A protein surface that mixes acidic and basic side chains poses a particular problem for a binder. Each charge it covers gives up water and needs a suitable partner, while the nonpolar surface available for packing is scattered among small residues and the stems of long ones. The largely helical site considered here, on a copper chaperone from Ligilactobacillus ruminis, is such a surface, and the binder is a nanobody. All structures and changes in binding come from computation, and none was measured.

Target sequence: MKHVTMKIEGMSCPSCMGKIKQVLEERANARDVEVLFNSGRVKFVSDDEKGAEAARSVIESLGHEVGSVRISD

Starting nanobody: QGQLVESGGGLVQPGGSLRLSCADAGSTDSFYSMAWYRQAPGKERELVARINSIGYTRYADFVKGRFTISRDNAKSTLYLQMNSLKPEDTAMYYCARQQIVTRGTETYWGQGTRVTVSA

Predicted structure:
Amino acid sequence: MKHVTMKIEGMSCPSCMGKIKQVLEERANARDVEVLFNSGRVKFVSDDEKGAEAARSVIESLGHEVGSVRISD
Amino acid sequence: QGQLVESGGGLVQPGGSLRLSCADAGSTDSFYSMAWYRQAPGKERELVARINSIGYTRYADFVKGRFTISRDNAKSTLYLQMNSLKPEDTAMYYCARQQIVTRGTETYWGQGTRVTVSA
């Protein structure tokens, strides 16, 4: 189980928060998803590093740039 | 380590085309992003194009419309088709694999291939 934090570069759209949460839960099997608009971060739990990569990929498919990634047990 | 090997660079006239390739010989899956970066003498290395594990692409503003990034996951190979080349495209071009590992994101670099655009 991995705790993941991703920086979303240039987040400027509050409605994007709901879509990001939705695609993470539905398409990347992310759990405990929290989108932090003011800091431009998303936090979630994934099974492993491959799950974190899937999450980054689906966020990017929405047109967002993912910056730094923190991952820990 | 020679897991990323670039090829296809060379000398070309303005308006010409080149196709760069990058073989990722150590790959056992496709759960990572790949990118092309470039670095001109005296400048910082900059993103040219990126393609993620599901095929979504992003281009730097300066190359949009002229270059096309693609990847063949079965052959573990990354491509950059470069058209309408300009003298300002002259640089070393580097292949990169960007992968989430236990410590966060790691970037693995190739040796680079030189592109020179000159009349």

Residues are numbered sequentially along each chain, without an antibody numbering scheme. Each design makes one swap in the running best, which at first is the starting nanobody.

## Design 1: Y56F

With Y56F in CDR2, predicted binding is unchanged. The tyrosine lies against target E60 and S61, and phenylalanine, the same ring without its hydroxyl, keeps the contact with S61. The hydroxyl appears to contribute little, and the starting nanobody remains the running best.

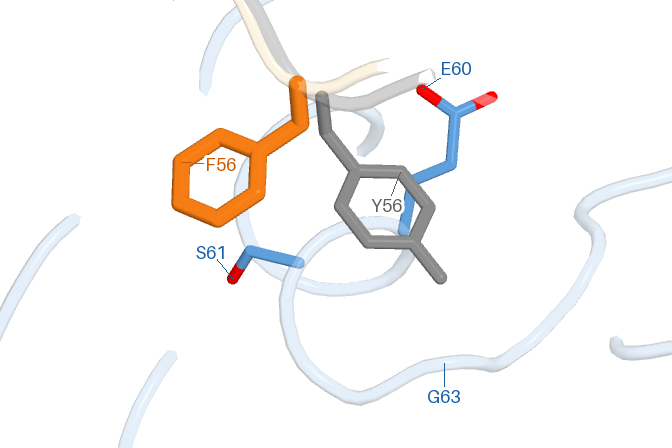
Y56F beside target E60, S61 and G63, with the old side chain in gray, the new one in orange and target residues in blue. In every panel, a dashed line is a polar contact in that particular model; some don't hold up in repeat predictions, and the text doesn't count them.

## Design 2: V101L

The CDR3 swap V101L is predicted to impair binding. Valine only grazes target E49 and I71, and the leucine variant cannot be placed reliably on the target, so contacts do not explain the loss. Valine branches next to the backbone and may help shape the loop. It stays.

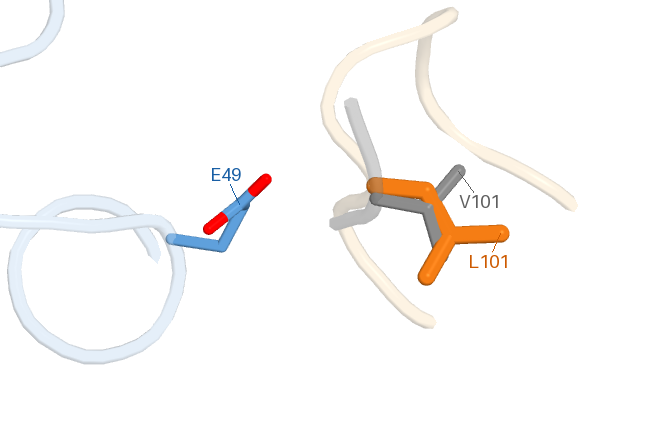
V101L with target E49.

## Design 3: T102S

T102S, one residue further along CDR3, is computed to be favorable. Threonine makes two hydrogen bonds with target E49, one involving backbone, whereas serine only brushes E49 and I71. A gain despite lost hydrogen bonds is not obvious from the contacts. Bonds to an exposed carboxylate compete with water and may be worth little, and dropping a methyl group may let the loop settle more easily. This design becomes the running best.

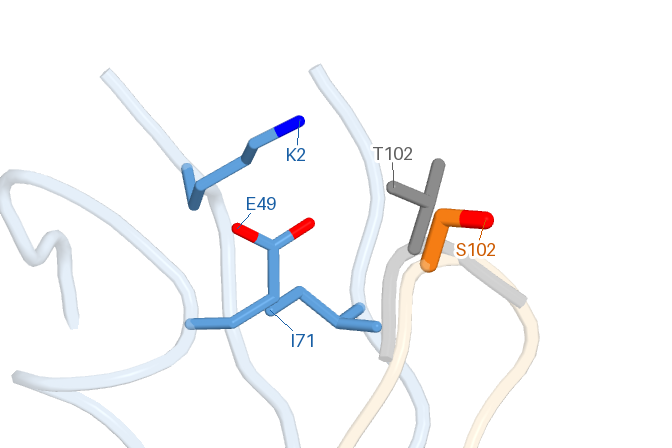
T102S with target K2, E49 and I71.

## Design 4: S53A

Predicted binding is improved by S53A in CDR2. The serine hydroxyl hydrogen-bonds to target S57, which alanine touches only lightly. Two nonpolar contacts appear elsewhere: binder F31 against target A54, and binder I54 against target V58. Removing the hydroxyl plausibly lets the loops sit closer to the helix, trading one polar bond for broader packing. A53 is carried forward with S102.

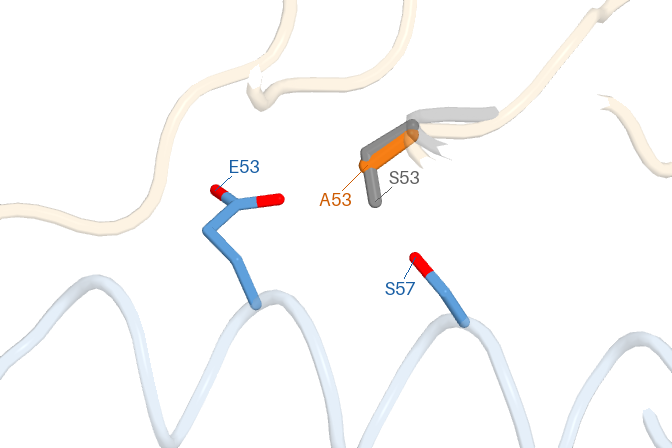
S53A beside target E53 and S57.

## Design 5: Q98E

The swap Q98E in CDR3 is predicted to be helpful. Glutamine and glutamate both make a backbone hydrogen bond with target R56, and binder I100 now also reaches target I71. The new carboxylate forms no salt bridge, so any benefit from its charge is probably a longer-range attraction, and the added packing may also contribute. The running best now carries A53, E98 and S102.

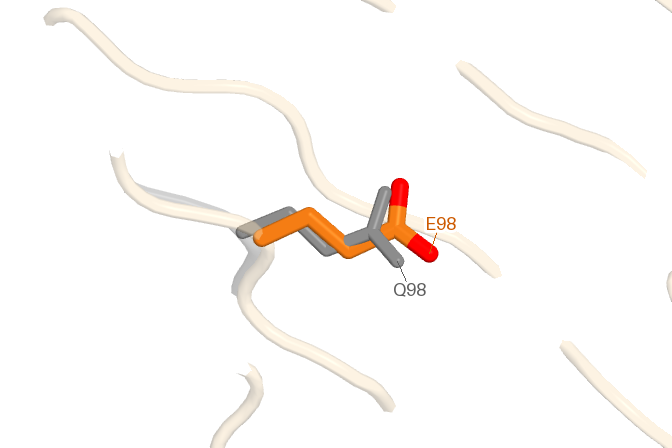
Q98E, with no target residue near enough to be drawn.

## Design 6: I54L

I54L in CDR2 leaves predicted binding about the same. Isoleucine rests on target S57 and V58, while its isomer leucine, which branches one carbon further out, meets only S57. The V58 contact therefore seems dispensable when a similar nonpolar side chain covers S57. The running best keeps I54.

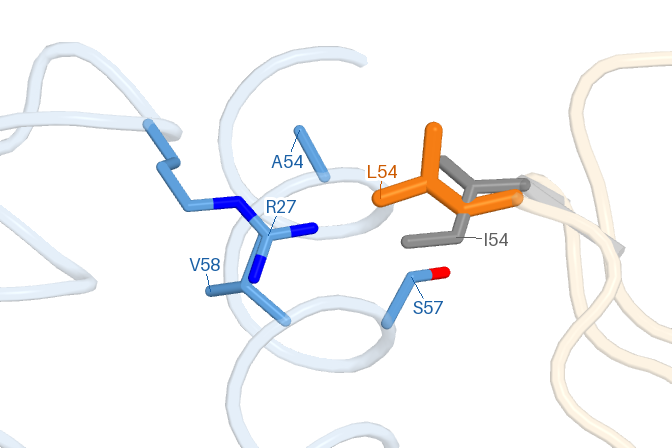
I54L among target R27, A54, S57 and V58.

## Design 7: Y56H

In the same loop, Y56H is predicted to be harmless. Histidine lies against target E60 and S61 just as tyrosine does. Its ring is smaller and more polar, which suggests that a flat face matters more here than the exact chemistry of the ring. The swap brings no gain and is not carried forward.

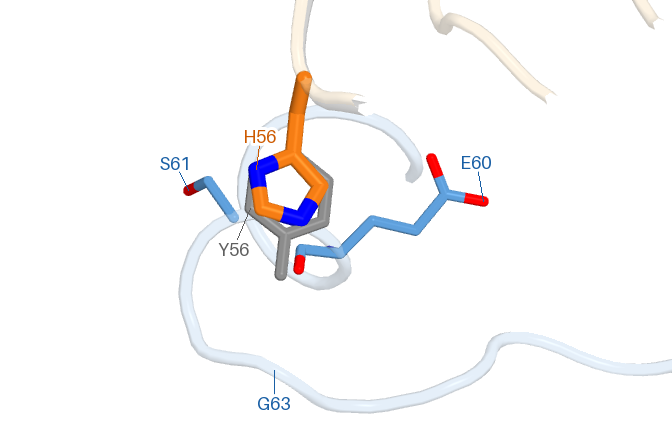
Y56H beside target E60, S61 and G63.

## Design 8: Y32K

Y32K in CDR1 makes the nanobody much less likely to bind, by the model. Both side chains only skim target E53, and lysine forms no salt bridge with it despite the opposite charge. Binder I100 also loses its contact with target I71. These small changes hardly account for so large a loss, and the tyrosine ring may instead support the binder's own loops. Y32 stays.

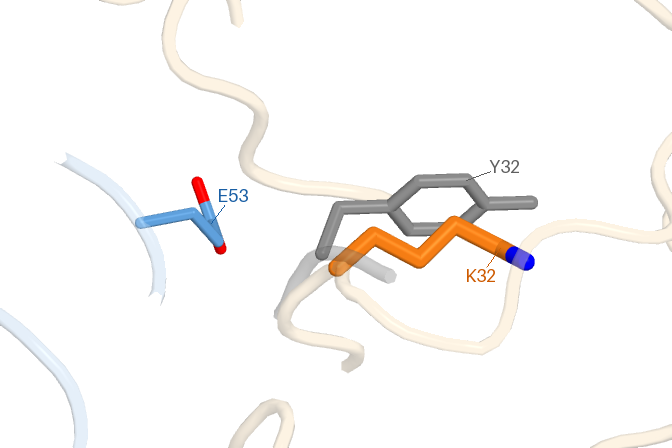
Y32K with target E53.

## Design 9: Y56F

Y56F, now made alongside A53, E98 and S102, is again computed to be neutral. This time phenylalanine keeps both of tyrosine's contacts, with target E60 and S61. The same result in two backgrounds strengthens the inference that the hydroxyl is unnecessary. The running best is unchanged.

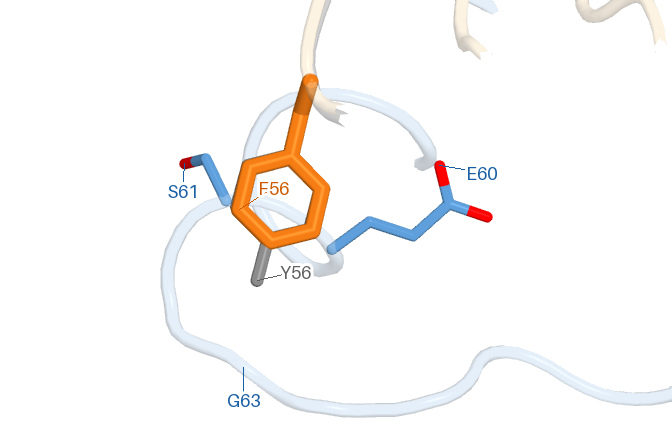
Y56F against target E60, S61 and G63.

## Design 10: S102M

Predicted binding is greatly reduced by S102M in CDR3. Serine sits lightly by target E49 and I71, whereas the longer methionine reaches across to lie against target K2. That contact apparently does not repay the cost of fitting a large, flexible, nonpolar side chain among charged neighbors. S102 is retained.

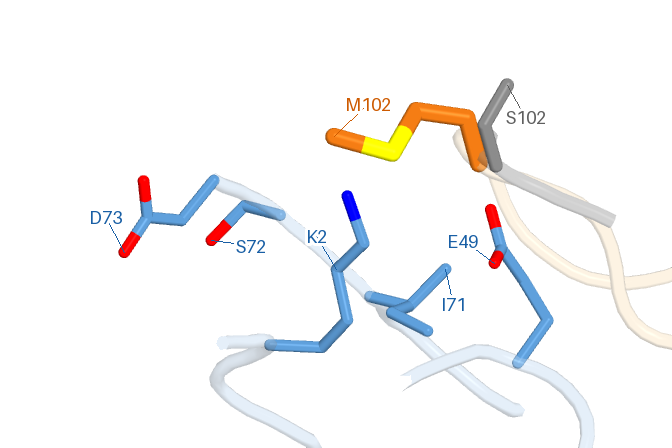
S102M among target K2, E49, I71, S72 and D73.

## Design 11: E98D

The CDR3 swap E98D has little effect on predicted binding. The shorter acid keeps the backbone hydrogen bond with target R56 and adds a salt bridge to it. Binder R50 pairs with target E60 but also comes close to the like charge of target R56, and binder I100 loses target I71. These gains and losses may roughly cancel, and the running best keeps E98.

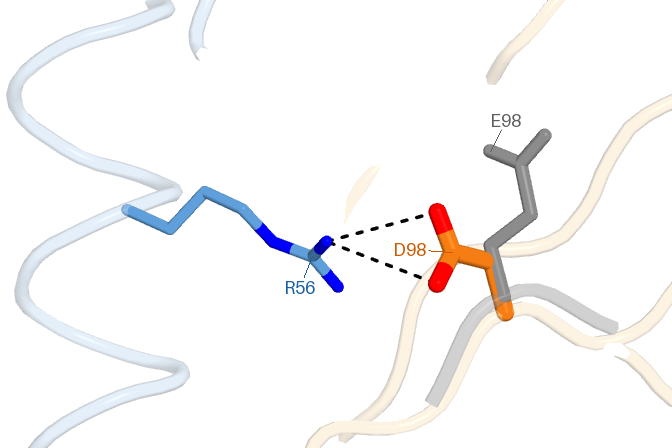
E98D with target R56.

## Design 12: S102R

S102R in CDR3 is computed to be unfavorable. In place of serine's light contacts with target E49 and I71, arginine forms a salt bridge with target D73 while approaching the positive charge of target K2. The contact between binder I100 and target I71 is lost. The salt bridge may explain why arginine fares less badly than methionine, but serine, the smallest residue tried here, remains in the running best.

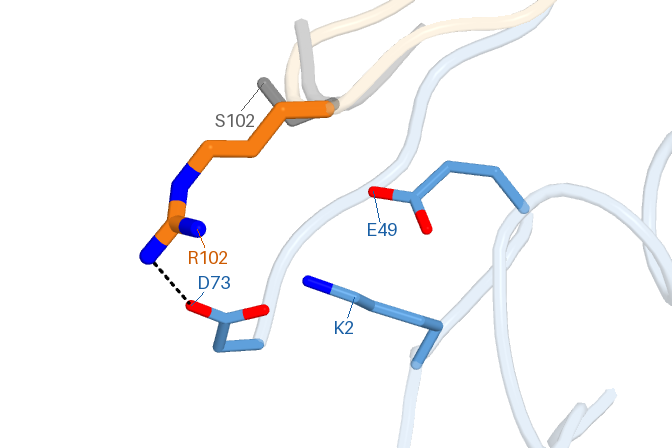
S102R among target K2, E49 and D73.

## Design 13: D29E

D29E in CDR1 is predicted to be harmful. Aspartate and glutamate each form a salt bridge with target K50, so the contacts alone do not explain the difference. The extra methylene may cost more freedom of motion when the pair forms, or shift the loop from its preferred position. D29 stays.

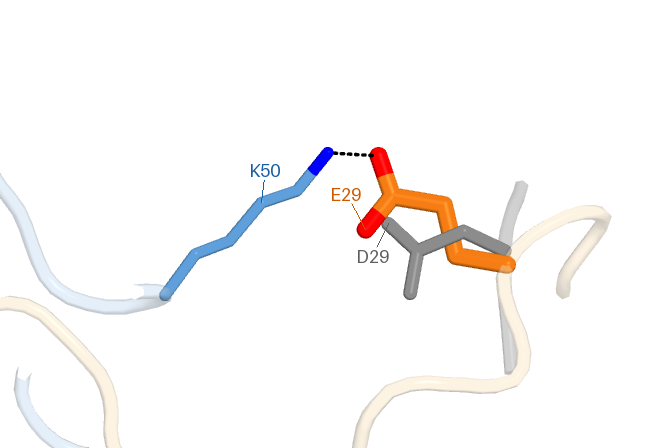
D29E with target K50.

## Design 14: F31V

F31V, also in CDR1, is predicted to impair binding severely. Phenylalanine spreads over target K50, E53 and A54 and makes a backbone hydrogen bond with K50. Valine retains only a glancing contact with E53, and binder I100 slips off target I71. A broad ring can span a turn of helix, covering an alanine and the stems of two charged residues, and valine is probably too short to do so. F31 is kept.

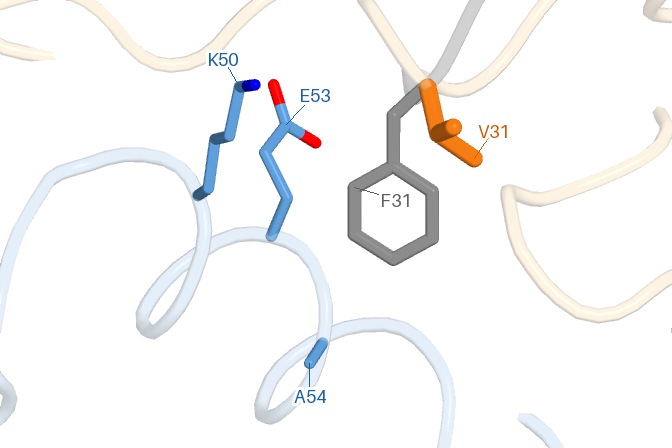
F31V beside target K50, E53 and A54.

## Design 15: D29W

With D29W in CDR1, predicted binding is sharply reduced. The salt bridge to target K50 disappears, tryptophan finds no lasting partner, and binder F31 loses its packing against target E53 and A54. Binder Y32 now leans on target E53, and binder R50 pairs with target E60 while nearing target R56, but these changes do not compensate. The bulky, neutral ring seems both to remove an anchor and to unseat the loop, so D29 remains.

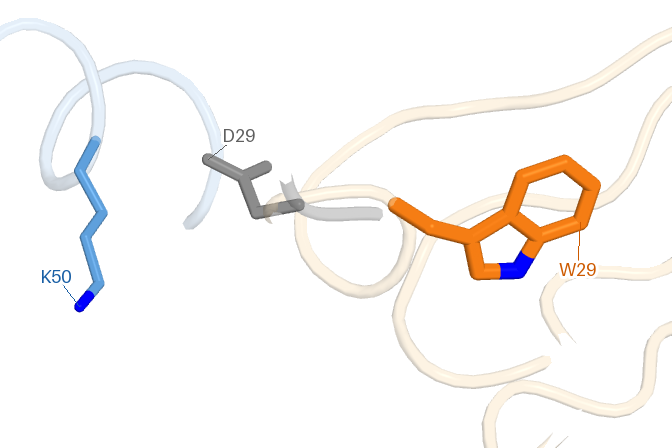
D29W with target K50.

## Design 16: S33N

By the model, S33N in CDR1 leaves the nanobody far less likely to bind. Serine lies just within reach of target E53, R56 and E60. The variant has no dependable modelled position on the target, so its contacts are unknown. One possibility is that this spot has too little room for an amide. The running best keeps S33.

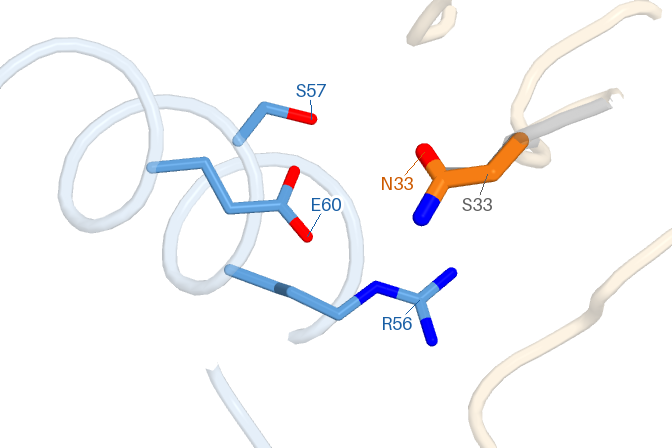
S33N, laid onto the earlier design's pose, with target R56, S57 and E60.

## Design 17: Q99F

The CDR3 swap Q99F is computed to be strongly unfavorable. Glutamine makes faint contact with target K50, E53 and R56. Phenylalanine grazes only the last two, and binder I100 loses target I71. The direct contacts change too little to explain the result, though a rigid nonpolar ring may suit these charged surroundings poorly or disturb the loop. Q99 stays.

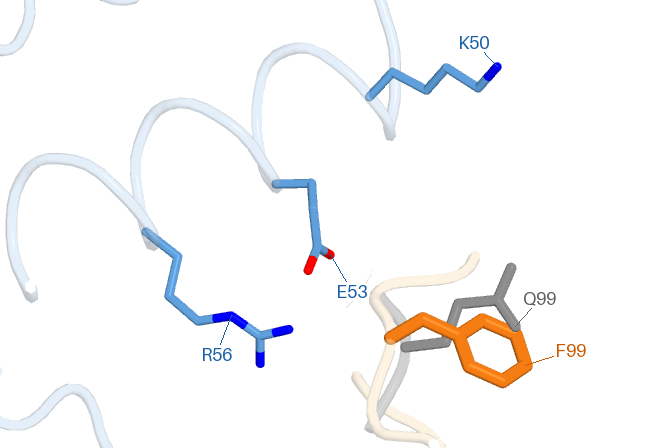
Q99F among target K50, E53 and R56.

## What this target wants

The best design overall is design 5, which combines S53A, Q98E and T102S. Its predicted binding is much improved over the start, and its interface is modelled with confidence.

Final nanobody: QGQLVESGGGLVQPGGSLRLSCADAGSTDSFYSMAWYRQAPGKERELVARINAIGYTRYADFVKGRFTISRDNAKSTLYLQMNSLKPEDTAMYYCAREQIVSRGTETYWGQGTRVTVSA

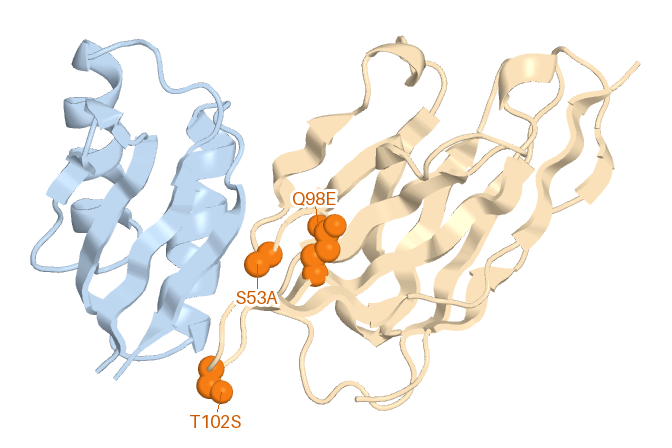
The whole final complex, with the target in pale blue, the binder in pale orange and the side chains that differ from the start as orange spheres.

The predictions favor nonpolar packing along the target helix, with a salt bridge toward each end of the site. Binder D29 pairs with target K50, where the short acid does best, and binder R58 pairs with target E65. Between them, the ring of binder F31 covers target K50, E53 and A54, and binder I100 lies against target A52, E53, R56, V69 and I71. Binder N52 hydrogen-bonds to target S57 and E60. Binder N52, R58 and I100 are never swapped, so their roles rest on the modelled structure alone.

Elsewhere on the binder, the predictions favor small residues: serine at 33 and 102, and alanine at 53, which in the final model makes a backbone hydrogen bond with target S57. Either acid suits position 98. Position 54 accepts isoleucine or leucine, and position 56 accepts all three rings tried.

The swaps to avoid, by the model, are those that shrink F31, enlarge the binder's residues at 29, 33, 101 or 102, or put lysine at 32 or phenylalanine at 99. Several of these positions scarcely meet the target, so light contact does not mean that a residue is free to change. Nor does an added salt bridge ensure better predicted binding on a surface where opposite charges lie so close together.